User: The target is a YqcC-like domain-containing protein from Gammaproteobacteria: MTKRTQLAGLLDDLQTELDQQGLWESMPPAPSAFDSQTPFFADTMAFTQWLQWVFIARFRAILDAQHPLPGQCDVAPMAEEALKEMDQETTQIIALLKQFDDHF

The starting binder is a nanobody: QVQLQESGGGLVQPGGSLRLSCSASGSVSSILIAGWYRQALGKQRELVANIAYDGNTNYIDSVKGRFTISRDNAKNMVYLQMNSLKPEDTAVYFCNAYIFLPGRALDIYNYWGQGTQVTVSS

Computed backbone of the complex, before any changes:
């Protein structure tokens, strides 16, 4: 499988896992939530919201348009920190993000 | 530089329809989230509708069922179809978008259009 096909599959799996854990939302945040200058928009949205509305959305847009991939991606360390005290099972989310990061 | 340009405003009778367009031009990789705001004379600007990359939408209650926001990702276009227009919809309508630039993985930049006048009067 190509790198891009593998990345698309990981985004699909990440969406499926977020949905299974009750973390996938059906309505976007208010536009002002995207005005944050804090890493991962931690002051305006939860990390799983940032994954859905910024991270997954961005990479789907890159893949849909066949644009060049960024040179670096290192999201798994923040996922480990942000998700460590959640009630939901987050092991698979973190594993998928590690696999995603490894392509970069 | 990225520029947002609205079009489609005008004068219409109550019950009529207008379609607003917002074009994002310049160095645009993708539009993350876009919205339409409106500002009536003497009032604060208010959100009307927004739309995420995947097509999920949100509307204020006063326009639900009458207005439809949509987007064309390939053309970097955002639209607002306004049906069953009422005099209280009279306002300047502004396009707003949060945009990714080429070569910027996750940095998001906010842009506003200059506005287009919508006037609903008999």
């Amino acid at each position: 499988m190509t790198k891009r096909t593998q990345l698309a599959g990981l985004l699909d799996d990440l969406q499926t896992e977020l949905d299974q854990q009750g973390l996938w939302e059906s309505m976007p945040p208010a536009p002002s939530a995207f005005d944050s200058q804090t890493p991962f928009f931690a002051d305006t949205m939860a990390f799983t919201q940032w994954l859905q509305w910024v991270f997954i959305a961005r990479f789907r847009a890159i893949l849909d348009a066949q644009h060049p991939l960024p040179g670096q991606c290192d999201v798994a360390p923040m996922a480990e920190e942000a998700l460590k005290e959640m009630d939901q099972e987050t092991t698979q989310i973190i594993a998928l993000l590690k696999q995603f990061d490894d392509h970069f | 530089q990225v520029q947002l340009q609205e079009s489609g405003g005008g004068l219409v009778q109550p019950g009529g329809s207008l379609r607003l367009s917002c074009s994002a031009s310049g160095s645009v990789s993708s539009i993350l989230i876009a919205g339409w705001y409106r500002q009536a004379l003497g009032k604060q600007r208010e959100l009307v509708a927004n739309i995420a990359y995947d097509g999920n939408t949100n509307y204020i209650d006063s326009v639900k069922g009458r207005f439809t926001i949509s987007r064309d990702n390939a053309k970097n276009m955002v639209y607002l179809q306004m049906n069953s227009l009422k005099p209280e919809d009279t306002a300047v309508y502004f396009c707003n978008a949060y945009i990714f630039l080429p070569g910027r993985a996750l940095d998001i930049y906010n842009y506003w259009g200059q506005g287009t006048q919508v006037t609903v009067s008999s």

Where do they meet?

Reply: On a largely helical target surface, where Pro31, Phe34, Trp53 and Val54 offer nonpolar contact and Arg58, Asp64 and His67 offer hydrogen bonds. All structures and outcomes here are computed, not measured. Numbering is sequential along each chain, without antibody conventions. Each candidate is compared with the template, the best design so far.

User: Binder Pro102, in CDR3, has no steady target contact. What's the predicted effect of p.Pro102Arg on binding?

Reply: Negative, and strongly so. The arginine reaches target His67, but binder Ser30 loses its hydrogen bond to target Arg58, and binder Asn56 leaves target Trp53. Proline's rigidity may help shape the loop.

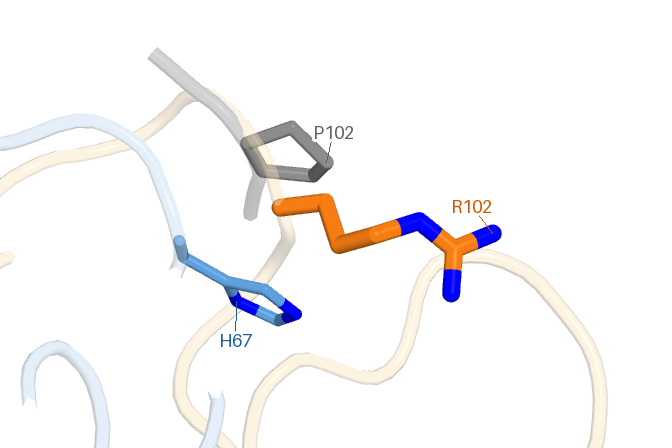
Binder p.Pro102Arg beside target His67, with the old side chain gray, the new one orange and target residues blue. Only one of the repeated predictions is pictured each time, with dashes for its possible hydrogen bonds; the text follows the consensus of the predictions, so the two can differ.

User: Binder Tyr53, in CDR2, rests on target Ala57, Arg60 and Ala61 and hydrogen-bonds to Asp64. Is p.Tyr53Trp likely to make the binder stickier?

Reply: No, likely far less sticky, with no reliable pose. Tryptophan is bulkier and lacks the hydroxyl that probably serves target Asp64.

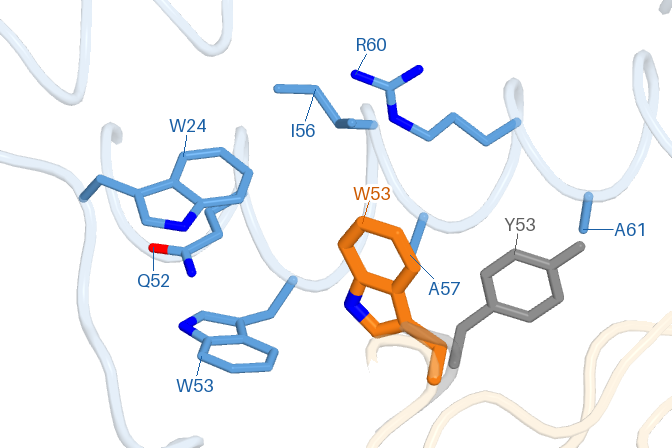
Binder p.Tyr53Trp near target Trp53, Ala57, Arg60 and Ala61.

User: Binder Ile33, Asn56 and Phe100 touch target Phe34, Trp53 and Arg58, respectively. Evaluate p.Ile33Asp + p.Asn56Thr + p.Phe100Leu: better, worse or equivalent?

Reply: A much worse binder in prediction, with no trustworthy placement. A charge against target Phe34 could be costly, but the mutations' effects can't be separated.

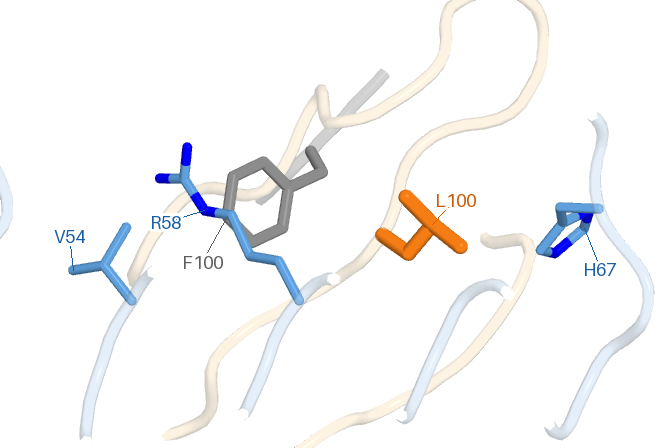
Binder p.Phe100Leu with target Val54, Arg58 and His67.

User: Binder Ile33 meets target Phe34, binder Ala105 meets target Arg58 and Pro70, and binder Leu106 meets target Trp50 and Arg58. Should p.Ile33Trp + p.Ala105Trp + p.Leu106Trp be avoided?

Reply: Yes, predicted binding drops sharply, and the pose is uncertain. So much added bulk may crowd the interface, though no single tryptophan can be blamed.

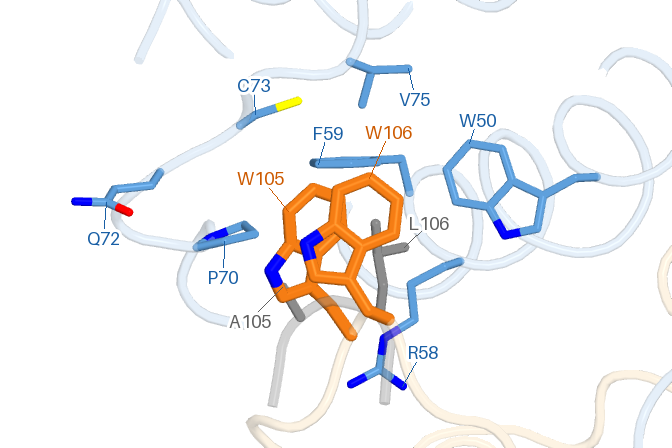
Binder p.Ala105Trp + p.Leu106Trp near target Trp50, Arg58, Phe59 and Pro70.

User: Binder Asn56, in CDR2, lies against target Trp53. What's the expected effect of p.Asn56Ala?

Reply: Positive, and this becomes the template. Alanine keeps that contact, although binder Tyr98 loses its hydrogen bond to target Asp35. A methyl group may suit the aromatic surface better than a polar amide.

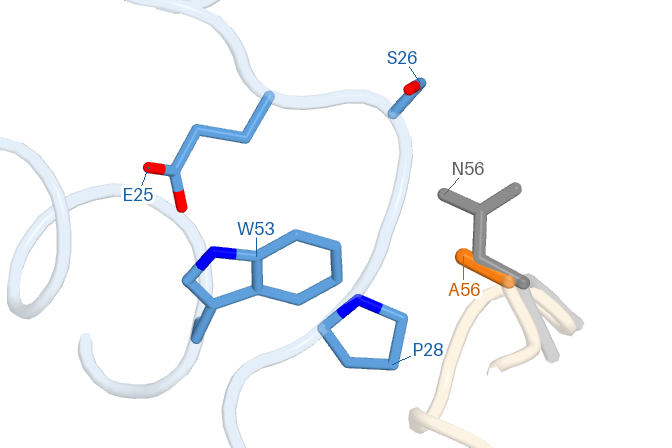
Binder p.Asn56Ala beside target Pro28 and Trp53.

User: Binder Ile33, in CDR1, now touches target Pro28 and Phe34. Is p.Ile33Leu likely to make it stickier?

Reply: Yes, likely stickier, so it joins p.Asn56Ala in the template. Leucine adds target Pro31, and binder Tyr98 regains its bond to target Asp35. Binder Asn50 lets go of target Pro29 and Pro31, and binder Asn58 of target Pro28. Branching farther from the backbone probably fits this nonpolar patch better.

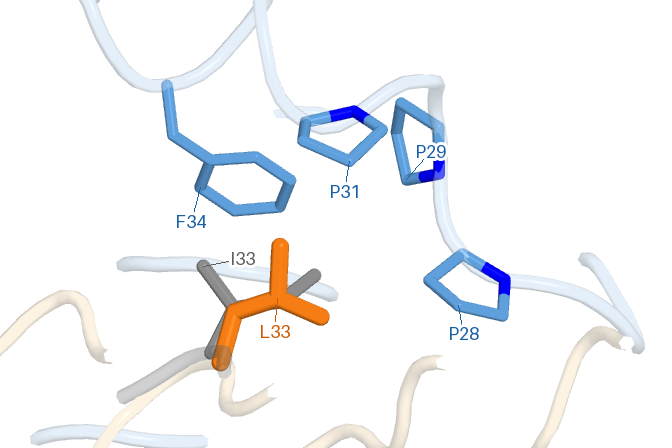
Binder p.Ile33Leu among target Pro28, Pro31 and Phe34.

User: Binder Phe100, in CDR3, leans on target Arg58. How does p.Phe100Tyr compare?

Reply: A worse binder, as modelled. Tyrosine keeps that contact and adds target Ile62, but binder Ser29 and Ser30 lose their bonds to target Arg58, and binder Leu32 trades target Phe34 for Ala57. The hydroxyl may nudge the neighboring loop aside.

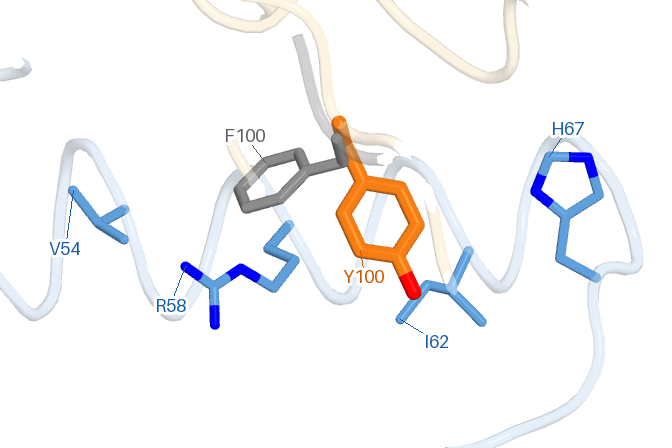
Binder p.Phe100Tyr with target Val54, Arg58, Ile62 and His67.

User: Binder Arg104, in CDR3, hydrogen-bonds to target Arg58 through its backbone. Should p.Arg104Phe be avoided?

Reply: Yes, computed binding drops. The ring settles on target Pro70, and binder Phe100 gains target Ala61 and Ile62, but binder positions 29, 30, 104 and 105 lose their bonds to target Arg58. The new packing may pull the loop out of position.

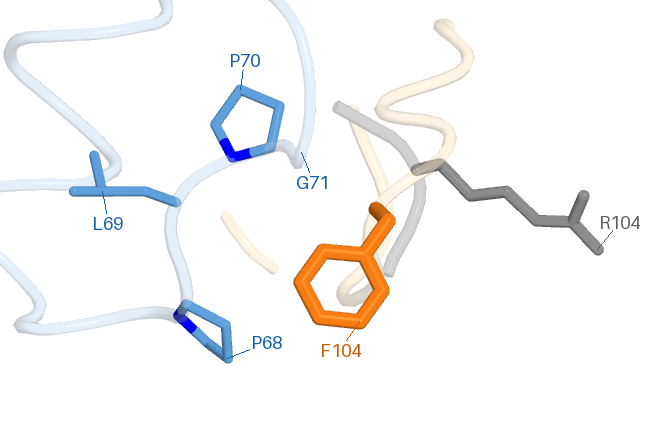
Binder p.Arg104Phe near target Leu69 and Pro70, with the old binder laid onto the new pose.

User: Binder Asp107, in CDR3, makes no lasting target contact. What's the predicted effect of p.Asp107Gly?

Reply: Negative. Glycine only grazes target Arg58, which loses its bonds to binder Ser29, Ser30 and Arg104. Added flexibility or the missing charge may unsettle the loop.

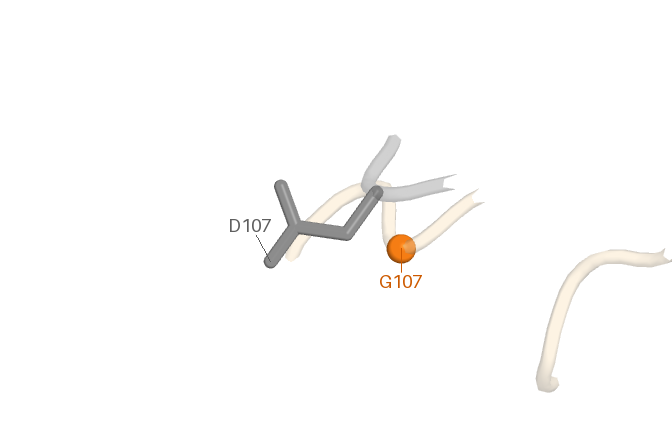
Binder p.Asp107Gly, with no target residue close enough to draw.

User: Binder Asp54, in CDR2, just brushes target Trp24 and Trp53. Would p.Asp54Tyr make it stickier?

Reply: No, likely less sticky. Tyrosine packs against target Trp24, Gln52, Trp53, Ile56 and Ala57 and forms backbone-directed hydrogen bonds. Yet binder Leu33, Leu47 and Tyr53 lose target Pro28, Pro31 and Arg60, respectively. Accommodating the ring may displace established contacts.

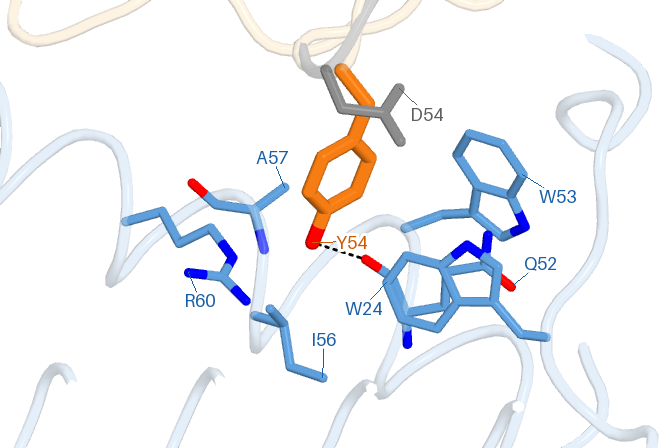
Binder p.Asp54Tyr among target Trp24, Gln52, Trp53, Ile56 and Ala57.

User: Binder Ser29, in CDR1, hydrogen-bonds to target Arg58 and His67. Is p.Ser29Thr better, worse or equivalent?

Reply: Worse, by prediction. Threonine merely rests against target His67, while binder Ser30 loses target Arg58 and binder Leu106 loses target Phe55. The extra methyl may spoil the hydroxyl's orientation.

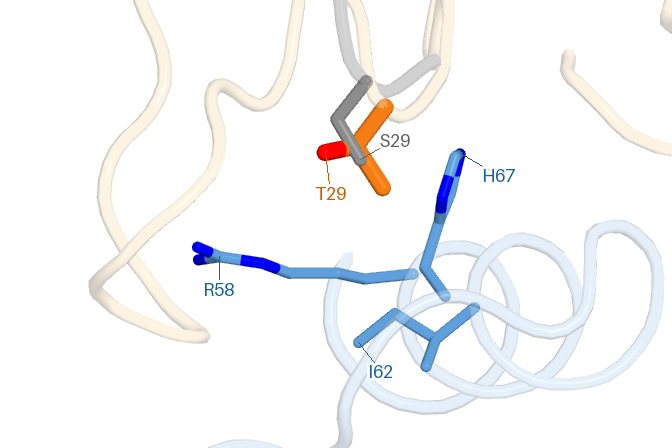
Binder p.Ser29Thr with target Arg58, Ile62 and His67.

User: Back to binder Asp54 and its faint contact with target Trp24 and Trp53. Should p.Asp54Lys be avoided?

Reply: Yes, expected binding falls. Lysine lies against target Arg60, bringing like charges together. Since tyrosine also fares worse, a short or acidic side chain may suit this position.

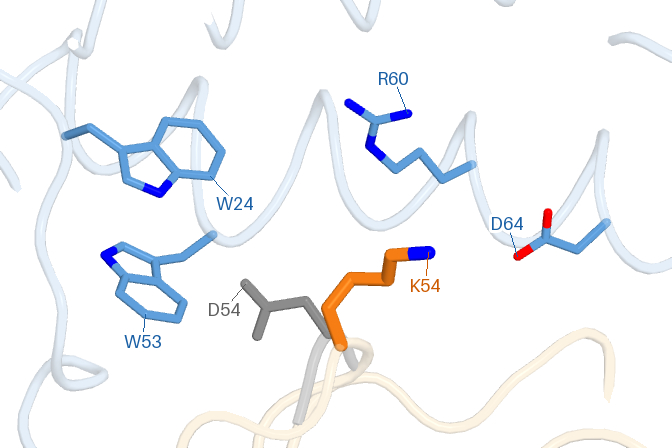
Binder p.Asp54Lys near target Trp24, Trp53, Arg60 and Asp64.

User: Binder Phe100 sits against target Arg58. What's the modelled effect of p.Phe100Leu alone?

Reply: Negative. Leucine keeps the contact, but as with tyrosine, binder Ser29 and Ser30 lose target Arg58, and binder Leu32 moves from target Phe34 to Ala57. Phenylalanine's particular shape seems to support this arrangement.

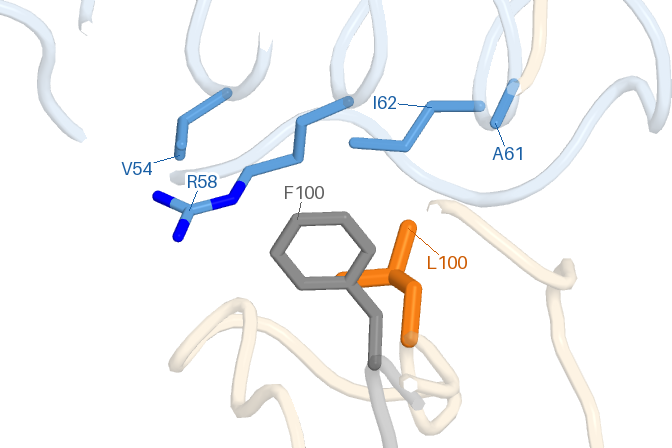
Binder p.Phe100Leu with target Val54, Arg58, Ala61 and Ile62.

User: Binder Arg104 has that backbone bond to target Arg58. Is p.Arg104Gln likely to make it stickier?

Reply: No, likely about unchanged, so the template stays. Glutamine preserves the bond, suggesting that a flexible polar side chain suffices without the charge.

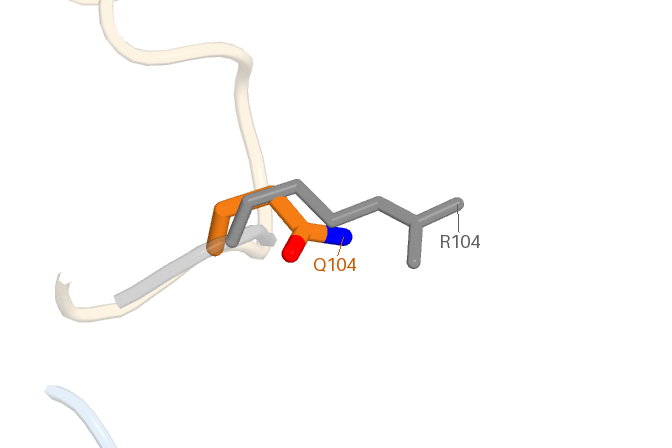
Binder p.Arg104Gln, with no target residue near enough to show.

User: Binder Ser29 bonds to target Arg58 and His67, binder Pro102 has no steady partner, and binder Ala105 meets target Arg58 and Pro70. How do you evaluate p.Ser29Gly + p.Pro102Arg + p.Ala105Leu?

Reply: A worse binder, computationally. Glycine keeps only a backbone bond to target His67, and arginine finds no stable partner. Leucine holds the backbone bond to target Arg58 but packs on Ile62, while binder Leu106 loses target Phe55. Losing the serine hydroxyl or the proline could be responsible, but nothing is isolated here.

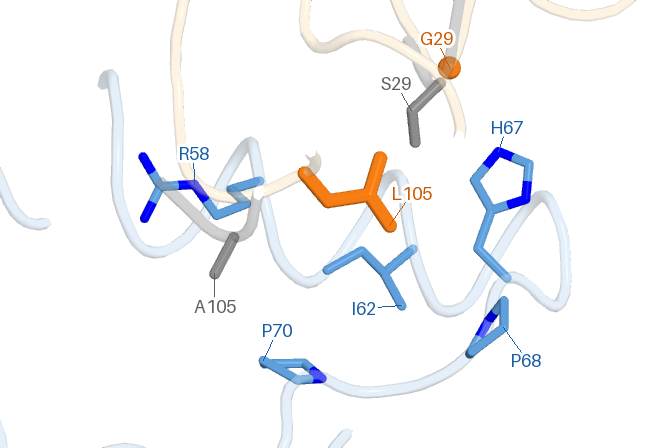
Binder p.Ser29Gly + p.Ala105Leu near target Arg58, Ile62, His67 and Pro70.

User: Binder Leu33 contacts target Pro28, Pro31 and Phe34. Binder Thr57 skims target Met27 and Pro28, and binder Leu101 skims target Arg58. Should p.Leu33Pro + p.Thr57Val + p.Leu101Gly be avoided?

Reply: Yes, predicted binding falls steeply, with no dependable pose. Proline may distort the backbone and glycine may loosen CDR3, but their shares are unknown.

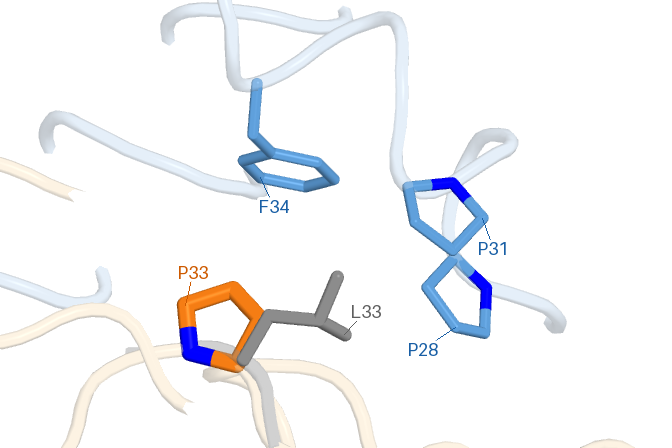
Binder p.Leu33Pro by target Pro28, Pro31 and Phe34, with the variant laid onto the earlier design's pose.

User: Binder Leu32 touches target Phe34 and Val54. Binder Arg104 and Ala105 make backbone bonds to target Arg58, and the alanine also touches target Pro70. What's the predicted effect of p.Leu32Ala + p.Arg104Lys + p.Ala105Leu?

Reply: Positive, and all three enter the template. Binder Ala32 and Lys104 make only faint contact, while Leu105 keeps its backbone bond and packs against target Phe59 and Pro70. Binder Phe100 gains target Val54, and binder Leu101 gains a backbone bond to target Arg58. Binder Ser30 loses target Arg58, and binder Leu47 loses target Pro31. Shrinking position 32 may make room for CDR3, but credit belongs to the combination.

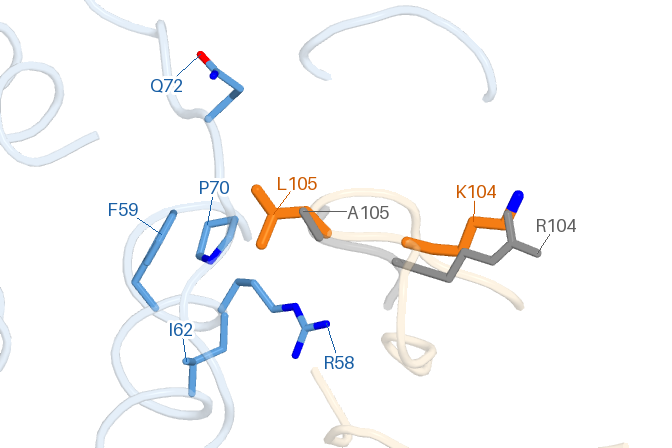
Binder p.Arg104Lys + p.Ala105Leu near target Arg58, Phe59 and Pro70.

User: Which design is best overall?

Reply: The one carrying p.Leu32Ala + p.Ile33Leu + p.Asn56Ala + p.Arg104Lys + p.Ala105Leu. It is predicted to bind far better than the start, with a confidently modelled interface.

Its sequence is: QVQLQESGGGLVQPGGSLRLSCSASGSVSSIALAGWYRQALGKQRELVANIAYDGATNYIDSVKGRFTISRDNAKNMVYLQMNSLKPEDTAVYFCNAYIFLPGKLLDIYNYWGQGTQVTVSS

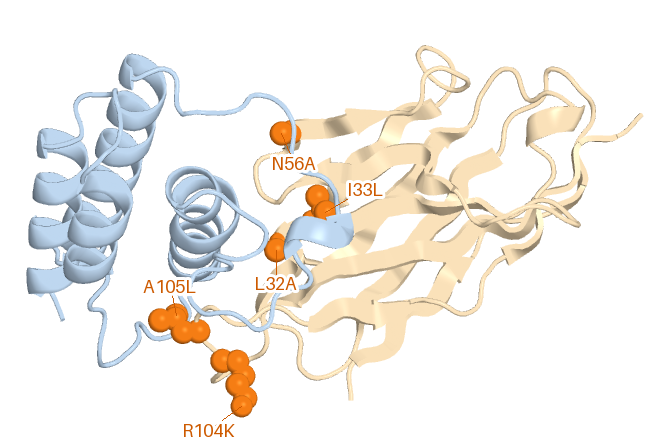
The final complex, with the target pale blue, the binder pale orange and the side chains that differ from the start as orange spheres.

User: What does this target want from a binder?

Reply: The predictions favor surrounding target Arg58 with hydrogen bonds, from binder Ser29 and the backbone at 101 and 105, with binder Phe100 packed alongside.

They also favor moderately sized nonpolar side chains: binder Leu33 on target Pro28, Pro31 and Phe34, and binder Ala56 on target Trp53. In the best design, binder Leu105, Leu106 and Ile108 cover target Phe41, Trp50, Val54, Phe55, Phe59 and Pro70. Binder Tyr53 and Tyr98 combine ring packing with bonds to target Asp64 and Asp35, respectively.

On the binder, the predictions favor keeping Asp54, Pro102 and Asp107 despite their scant contact, and a flexible polar residue at 104. They argue against larger aromatics at 53 and 100, an aromatic at 54 or 104, and any new contact that costs the arrangement around target Arg58.